The target is an ArsR family transcriptional regulator from Roseibium, possibly a single domain of it.

Target sequence: MDVSKTTVLFLCRDNALLGPLAEAYFNRQGGGLVRSFSAGVDPVDELDSNVTRLLCARGMSVDGLGPKSFEVFTMAHAPLPDRLIVLDGCFLPELPKPWQGEVPVHNWCVAAGVGYPRSYSAAAEYFRRIRNAVDRVLEPGPRETYPSTRVA

Starting nanobody, numbered sequentially along the chain: QVQLVESGGGLAKPGGSLRLSCVATGTVTRIAIGGWYRQAPGKDRELVAEITGLGTTNYADSVKGRFTISRDDAKNAVYLQMSDLKSEDTAVYYCNVWAFVRGGGSEVLETYWGQGTRVTVSS

The two are predicted to dock like this:
């Protein structure tokens, strides 16, 4: 029971590409600190094939990933996510009542515009942006770590 | 136990300036994302500005070009410089941090809200 873990919900339009990539990467990098999920405002039936390719290339599994509606996380007795992260500029016309004013929302905008390309090279760039954004959250603050100490 | 100490609010005239400060104390080791939110009477709390550990910023459209968020990692502080204030900026401003804290022999990542500081812009 990980009552101390922060819960993050990634949102995108269809939960086929961006959300699954972010969910997998954030869970891997966050270790015991976070538990993330992903959802769509208008989910499709299947993962984009580039998800498996991109994750497997980095030693990550696709197990447990799949498109699902954000409404799964608003059901009775569902715990509130601690953070919402919007990936593709998707826009709920209005946030669910339990989330309004209570859940911080971050817009990472790792893919812009309606109908953004889904080629392997485009997906790889979106994944790079996702990894950078995740690392910015999880990376420790500045430290005095120099490759070599310059003695004056 | 973590405390957010907010300061810098108060009364301003249109076109004036205020600087809000938020200092995280206690067992906070670092801030992952710091931000300022505001709540006007009868409205939901809304994001004003946020800043990551690497300095990436995001602003509400209504404040772009007028407000500047910054951070001081040595002090675990987040600042909001408010310029060209308008009556529409009148609200209670809340600091929010997503921060690493040491507790119970391990480090955790948690959200903290400040108590709020009132900003009034009167014509």
């Amino acid at each position: 029971m990980d009552v101390s873990k922060t819960t993050v919900l990634f949102l995108c339009r269809d939960n086929a590409l961006l959300g699954p990539l972010a969910e997998a990467y954030f869970n891997r990098q966050g270790g015991g600190l976070v538990r993330s999920f992903s959802a769509g405002v208008d989910p499709v039936d299947e993962l984009d094939s580039n998800v498996t390719r991109l994750l497997c290339a980095r030693g990550m599994s696709v197990d447990g990933l799949g498109p699902k509606s954000f409404e799964v996380f608003t059901m009775a007795h569902a715990p509130l996510p601690d953070r919402l992260i919007v990936l593709d500029g998707c826009f709920l016309p209005e946030l669910p009542k339990p989330w309004q004013g209570e859940v911080p929302v971050h817009n990472w905008c790792v893919a812009a515009g309606v109908g953004y390309p889904r080629s392997y090279s485009a997906a790889a760039e979106y994944f790079r942006r996702i990894r950078n954004a995740v690392d910015r959250v999880l990376e420790p603050g500045p430290r005095e770590t120099y490759p070599s100490t310059r003695v004056a | 136990q973590v405390q957010l100490v907010e300061s810098g609010g108060g009364l301003a005239k249109p076109g004036g300036s205020l600087r809000l400060s938020c200092v995280a104390t206690g067992t906070v080791t670092r801030i992952a994302i710091g931000g300022w939110y505001r709540q006007a009477p009868g409205k939901d709390r809304e994001l004003v500005a946020e800043i990551t550990g690497l300095g990436t910023t995001n602003y509400a459209d209504s404040v772009k070009g007028r407000f500047t968020i910054s951070r001081d990692d040595a002090k675990n502080a987040v600042y909001l410089q408010m310029s060209d204030l308008k009556s529409e900026d009148t609200a209670v401003y809340y600091c929010n941090v997503w921060a690493f804290v040491r507790g119970g022999g391990s480090e955790v990542l948690e959200t903290y809200w400040g108590q709020g500081t009132r900003v009034t812009v009167s014509s």

All structures and binding effects here were computed, and only experiments could confirm them.

The first mutant was p.Arg30Ile/p.Leu54Phe/p.Val97Tyr. In the binder, Arg30 in CDR1 lay against target Pro140, near the like charge of target Arg143. Leu54 in CDR2 rested on target Arg136, and Val97 in CDR3 grazed target Arg83. The model predicted improved binding, and this mutant became the running best. In a shifted pose, Ile30 covered target Pro140, Gly141 and Arg143, Phe54 met Pro140, and Tyr97 formed a backbone hydrogen bond with Arg83. Binder Phe100 also reached target Pro140, while binder Thr29 and Arg102 reached target Tyr146. Broader packing on this proline-rich target loop may have helped, though no single change could be credited.

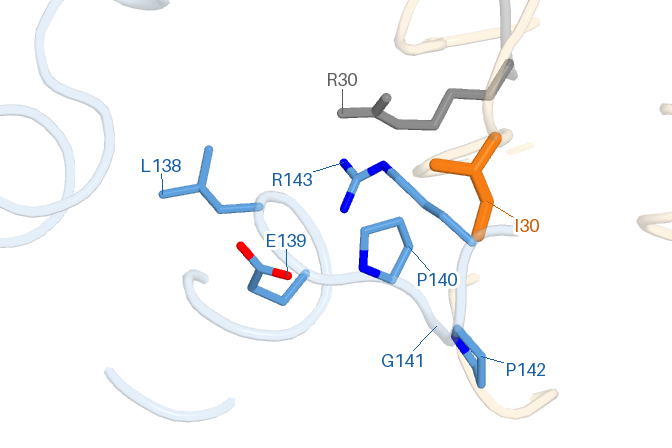
The p.Arg30Ile change beside target Leu138 to Arg143, with the old side chain gray, the new one orange and the target's residues blue. These views use one predicted model apiece and draw its polar contacts as dashes; the description keeps to bonds found in a majority of the models.

Next came p.Trp98Phe/p.Val108Ser/p.Thr111Asn, all in CDR3. Trp98 contacted target Thr6, Val8, Phe26, Arg83 and Val137, Val108 brushed target Ser4 and Leu33, and Thr111 hydrogen-bonded to target Arg83. After these changes, the binder was predicted to bind far more loosely. No reliable pose emerged. A smaller ring may have underfilled the largely nonpolar patch, and asparagine may not have reproduced threonine's bond.

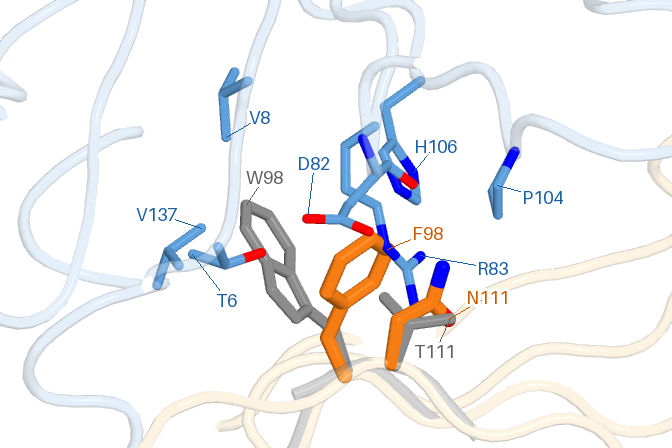
The p.Trp98Phe/p.Thr111Asn changes overlaid on the earlier pose, near target Val8, Arg83 and Val137.

In p.Ile30Met/p.Glu50Ser, the outgoing Ile30 sat on target Pro140, Gly141 and Arg143, while Glu50 in CDR2 hydrogen-bonded to target His106 and lay against it. If these changes were introduced, the model indicated, binding would weaken greatly. The binder could not be placed with confidence. Serine is shorter than glutamate and uncharged, so it plausibly failed to engage the histidine.

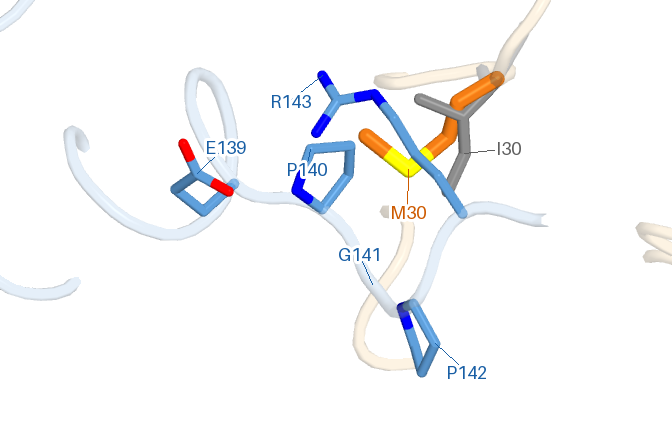
The p.Ile30Met change overlaid on the earlier pose, beside target Glu139 to Arg143.

The mutant p.Thr29Ser/p.Phe54Gly/p.Trp98Phe altered Thr29, which lay on target Tyr146, Phe54, on target Pro140, and Trp98, on the patch around target Val8. Predicted binding went down steeply. Ser29 only grazed target Arg143, Gly54 hardly reached Pro140, and Phe98 lost target Phe26 while keeping the other partners. Binder Arg102 and Leu109 traded packing for hydrogen bonds involving backbone atoms, with target Glu144 and Thr6 respectively. These apparently could not make up for shrinking three side chains.

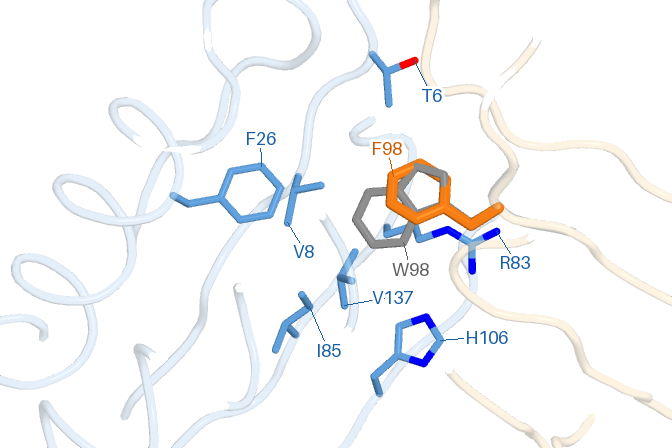
The p.Trp98Phe change among target Thr6, Val8, Phe26, Arg83 and Val137.

With p.Gly53Ala/p.Tyr97Phe/p.Arg102Val, the residues at stake were Gly53 in CDR2, just touching target Pro140, Tyr97, bonded through backbone to target Arg83, and Arg102 in CDR3, which both packed and hydrogen-bonded with target Tyr146. The prediction placed this mutant below the running best. Ala53 settled on Pro140 and Val102 stayed on Tyr146, but both hydrogen bonds disappeared. Binder Thr29 and Phe54 gained target Arg143 and Arg136 respectively, while binder Ala32 left target Val137. The lost bonds may explain the decline, although removing a hydroxyl could have affected a backbone bond only indirectly.

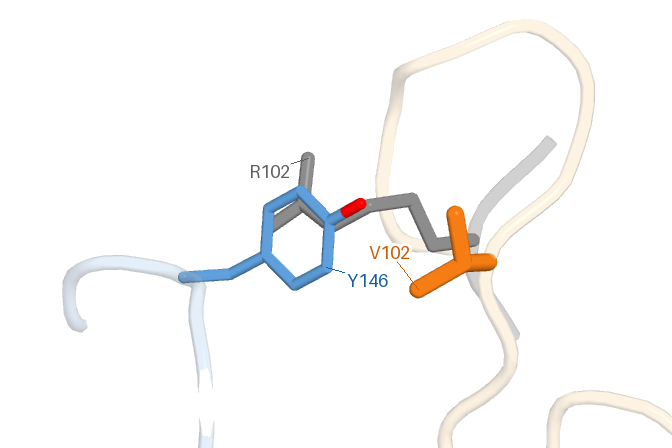
The p.Arg102Val change beside target Tyr146.

The pair p.Thr27Ile/p.Tyr97Gln replaced Thr27, a CDR1 residue with no consistent target contact, and Tyr97, with its backbone bond to target Arg83. Here the changes sharply lowered predicted binding. The model found no dependable pose. The contacts did not explain this, though the aromatic ring may have supported the shape of CDR3.

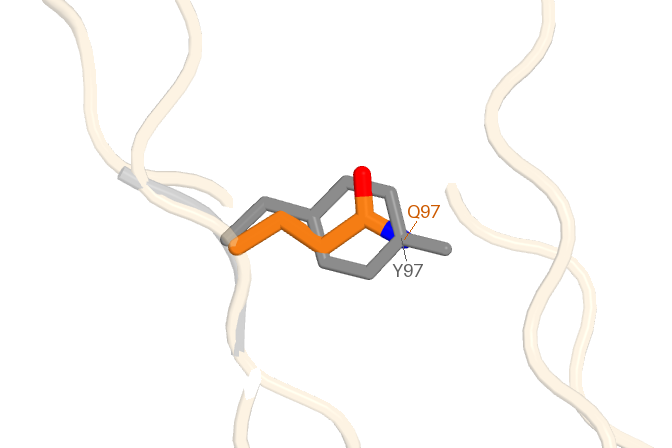
The p.Tyr97Gln change overlaid on the earlier pose, with no target residue near enough to draw.

In p.Gly53Met/p.Trp98Tyr, Gly53 had been skimming target Pro140, and Trp98 spanned the patch that includes target Val8, Phe26 and Val137. The model predicted severely impaired binding. Its placement of the binder was uncertain. Methionine may have crowded the target loop, and tyrosine offered a smaller ring with a hydroxyl that is costly to bury without a partner.

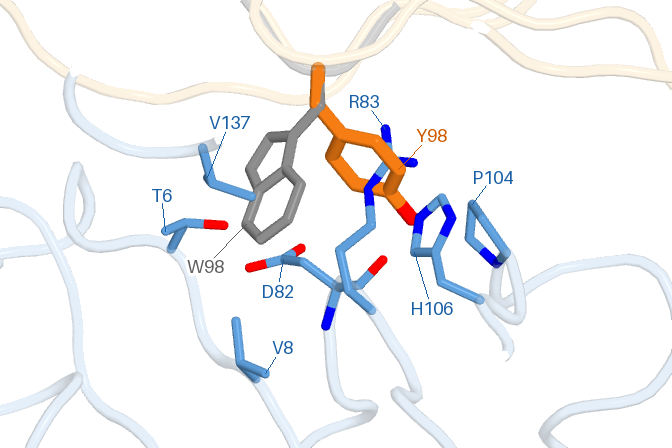
The p.Trp98Tyr change overlaid on the earlier pose, near target Val8, Arg83 and Val137.

The mutant p.Thr29Gln/p.Ala32Glu changed two CDR1 residues, Thr29 against target Tyr146 and Ala32 against target Val137. Afterwards, the binder was expected to bind much more loosely. No convincing complex formed in the model. Glutamate probably brought too much bulk and charge to a spot where a methyl group had met a valine.

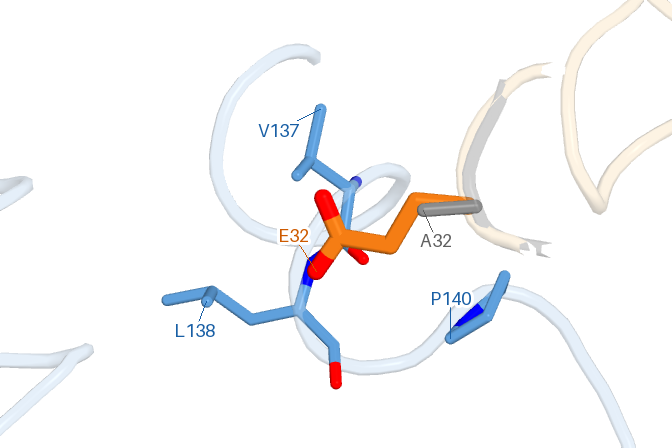
The p.Ala32Glu change overlaid on the earlier pose, near target Val137, Leu138 and Pro140.

Then came p.Thr27Asn/p.Ile30Ser/p.Trp98Asp. Thr27 had no stable partner, Ile30 covered the target loop at Pro140, and Trp98 lay across target Val8, Phe26 and their neighbours. With these introduced, binding was predicted to weaken drastically. The pose could not be resolved. Two large hydrophobic side chains had become small and polar, and even with target Arg83 nearby, aspartate was probably a poor substitute for an indole ring.

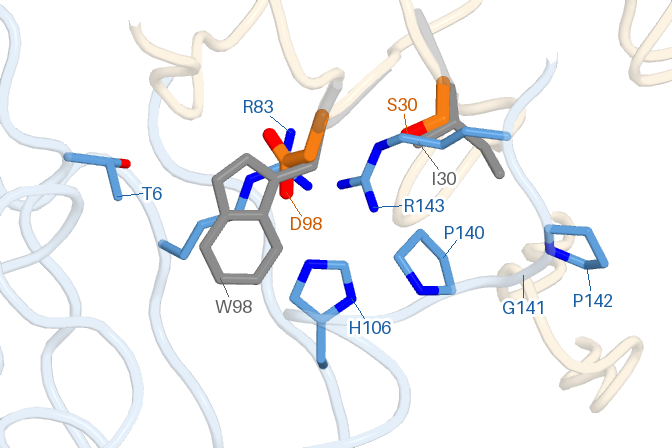
The p.Ile30Ser/p.Trp98Asp changes overlaid on the earlier pose, near target Thr6, Arg83, His106 and Pro140 to Arg143.

The set p.Ile33Ala/p.Phe54Trp/p.Tyr97Phe touched all three CDRs. Ile33 rested on target His106 and Val137, Phe54 on target Pro140, and Tyr97 made its backbone bond to target Arg83. Computed binding went far down. No pose could be trusted. Alanine may have left a gap, while tryptophan may have been too large for its place by the proline.

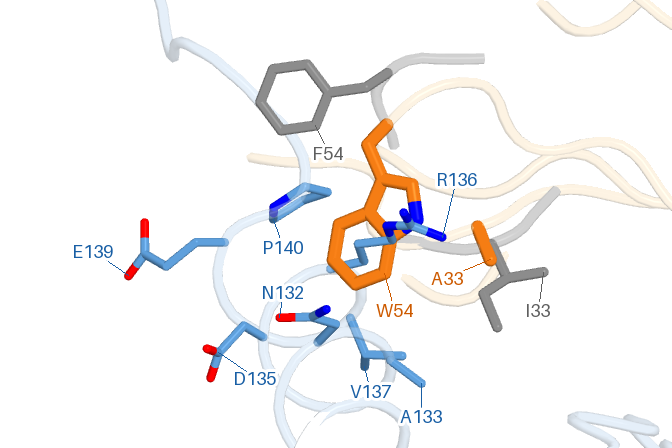
The p.Ile33Ala/p.Phe54Trp changes overlaid on the earlier pose, near target Arg136, Val137 and Pro140.

In p.Glu50Asp/p.Leu109Ser, the affected contacts were Glu50's hydrogen bond to target His106 and the packing of Leu109, in CDR3, on target Thr6. The prediction put this mutant far below the running best. The binder found no well-defined position. Aspartate kept the charge but is one carbon shorter, suggesting that reach mattered, although the loss of leucine's packing could equally have been responsible.

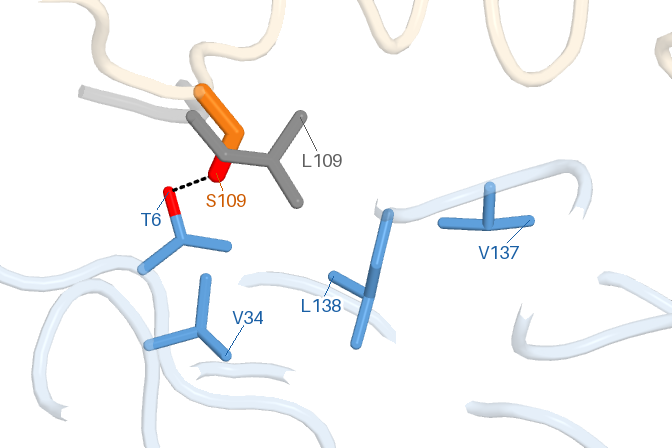
The p.Leu109Ser change near target Thr6, Val34, Val137 and Leu138.

The mutant p.Phe54Tyr/p.Asn96Tyr/p.Arg102Tyr replaced Phe54 on target Pro140, Asn96 in CDR3, hydrogen-bonded to target Arg83, and Arg102, bonded to target Tyr146. Here the three tyrosines greatly lowered predicted binding. The docking arrangement was left in doubt. A bulky ring in place of the compact Asn96 may have disturbed the hydrogen bonds around Arg83.

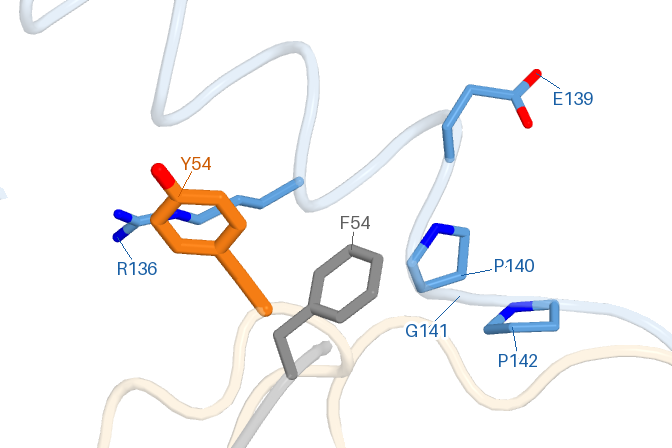
The p.Phe54Tyr change overlaid on the earlier pose, near target Arg136 and Glu139 to Pro142.

Next was p.Ile30Arg/p.Gly53Ala. Ile30 lay over target Pro140, Gly141 and Arg143, and Gly53 made glancing contact with Pro140. The model predicted improved binding, and this mutant became the running best. The pose shifted, and the restored Arg30 hydrogen-bonded to the backbone of target Leu138 and Glu139 while packing on Pro140. Ala53 lightly touched target Gly141, Pro142 and Tyr146, and binder Phe54 gained target Arg136. Binder Thr29 and Arg102 no longer packed on Tyr146, nor Phe100 on Pro140. Arginine is well suited to bonding with backbone carbonyls, which may have outweighed these losses, though its effect was not separated from alanine's. Its return also suggested that removing its charge had not been essential to the first mutant's gain.

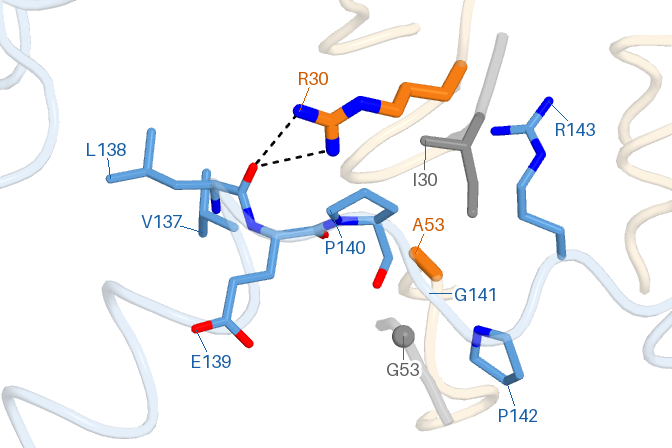
The p.Ile30Arg/p.Gly53Ala changes beside target Val137 to Arg143.

On this background came p.Ile51Leu/p.Gly55Ala/p.Asn96Ser. Ile51 and Gly55 in CDR2 each grazed target Tyr146, and Asn96 hydrogen-bonded to target Arg83. After the changes, the binder was predicted to bind far more loosely. In a shifted pose, Leu51 had no lasting contact, Ala55 brushed target Tyr146 and Pro147, and Ser96 scarcely reached Arg83. Binder Ile33, Glu50 and Trp98 gained some packing, but binder Arg45 and Leu109 lost theirs on target Gly101 and Thr6. Serine was probably too short to keep asparagine's bond.

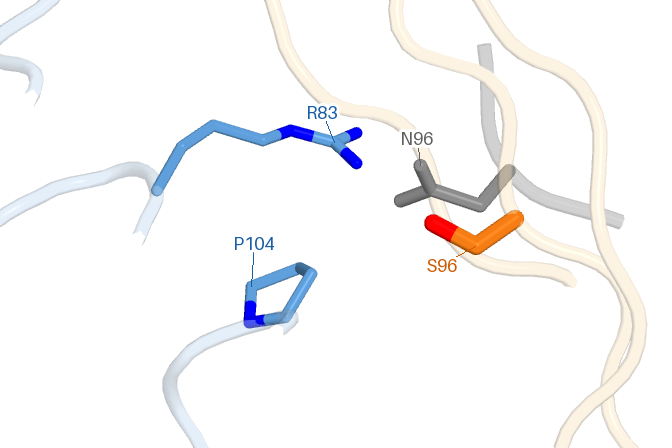
The p.Asn96Ser change near target Arg83 and Pro104.

The pair p.Glu50Gln/p.Phe100Tyr altered Glu50, bonded to target His106, and Phe100 in CDR3, resting on target Leu138. If both were introduced, binding was expected to weaken greatly. The model settled on no credible pose. Glutamine kept the length but lost the charge, and tyrosine brought a hydroxyl toward a leucine, so either could have been costly.

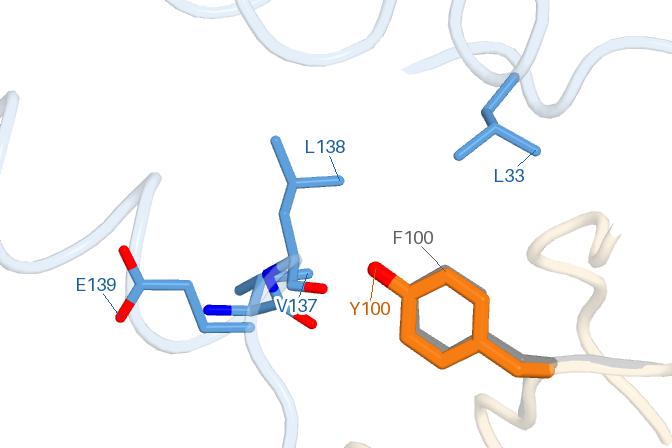
The p.Phe100Tyr change overlaid on the earlier pose, near target Leu33, Val137, Leu138 and Glu139.

In p.Phe54Leu/p.Tyr97Phe/p.Trp98Ile, the outgoing Phe54 covered target Arg136, Pro140, Gly141 and Pro142. Tyr97 held its backbone bond to target Arg83, and Trp98 contacted target Val8, Phe26, Arg83 and Val137. Predicted binding dropped a long way. No firm pose remained. Leucine and isoleucine are both hydrophobic, so the result hinted that these sites also needed broad, flat rings.

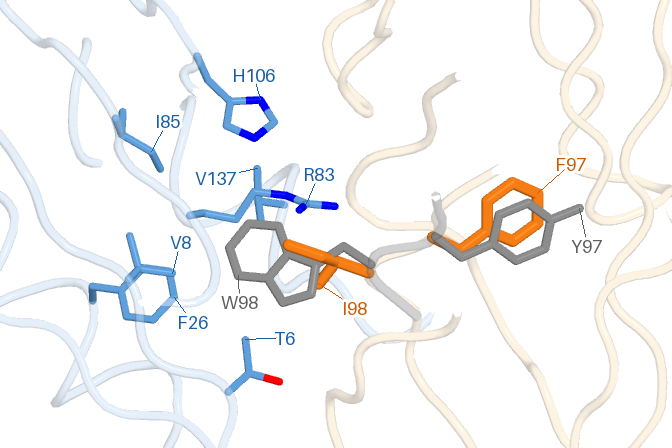
The p.Tyr97Phe/p.Trp98Ile changes near target Val8, Phe26, Arg83 and Val137.

The mutant p.Thr29Asp/p.Trp98Asp/p.Leu109Gln replaced Thr29, which brushed target Arg143, Trp98, on the patch around target Val8, and Leu109, on target Thr6. The prediction ranked it far below the running best. The binder took a different pose, in which none of the new residues kept a consistent target contact. Making two hydrophobic anchors polar probably undid the original fit.

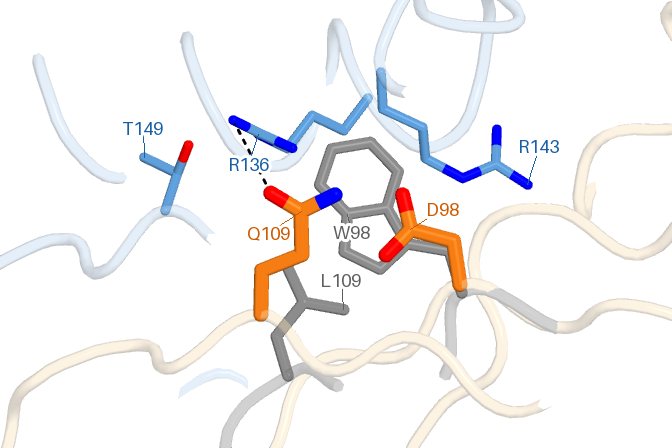
The p.Trp98Asp/p.Leu109Gln changes, with the old binder overlaid on the new pose and target Arg136, Arg143 and Thr149 drawn.

The best design overall came from p.Ile30Arg/p.Gly53Ala and differed from the start by p.Gly53Ala/p.Leu54Phe/p.Val97Tyr. It had a confidently modelled interface and was predicted to bind far better than the starting nanobody.

Final sequence: QVQLVESGGGLAKPGGSLRLSCVATGTVTRIAIGGWYRQAPGKDRELVAEITAFGTTNYADSVKGRFTISRDDAKNAVYLQMSDLKSEDTAVYYCNYWAFVRGGGSEVLETYWGQGTRVTVSS

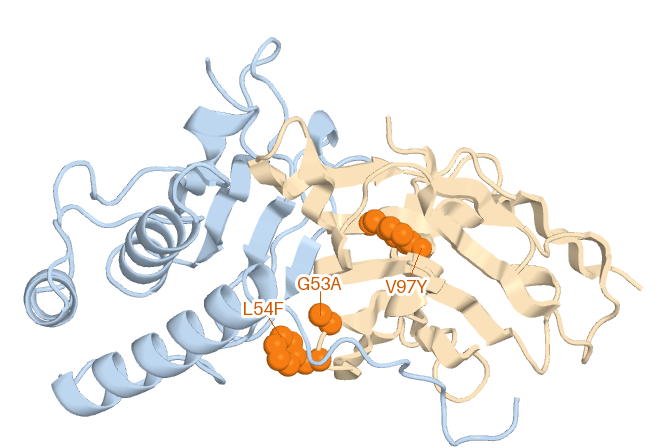
The whole final complex, with the target pale blue, the binder pale orange and the side chains that differ from the start as orange spheres.

Although no change was tested alone, the predictions favored a binder with large hydrophobic anchors: Trp98 over target Val8, Phe26, Arg83 and Val137, Phe54 over target Arg136 and Pro140 to Pro142, Phe100 on target Leu138, and Leu109 on target Thr6. They also favored a small Ala32 against target Val137, a nonpolar Ile33 against target His106, and little bulk at binder position 53.

The preferred polar contacts were binder Glu50 to target His106, binder Arg30 to the backbone of target Leu138 and Glu139, and binder Asn96, Thr111 and Tyr97, the last through backbone, to target Arg83. The binder's framework contributed too, with Arg45 bonded to target Gly101 and forming a salt bridge with Glu102, Arg71 on target Tyr146, and Trp113 on target Pro104.

The predictions argued against shrinking the anchors, making them polar or putting charge at binder position 32. They also argued against even conservative replacements of Glu50, Tyr97 or Trp98, since every mutant that replaced one of these fell below the running best.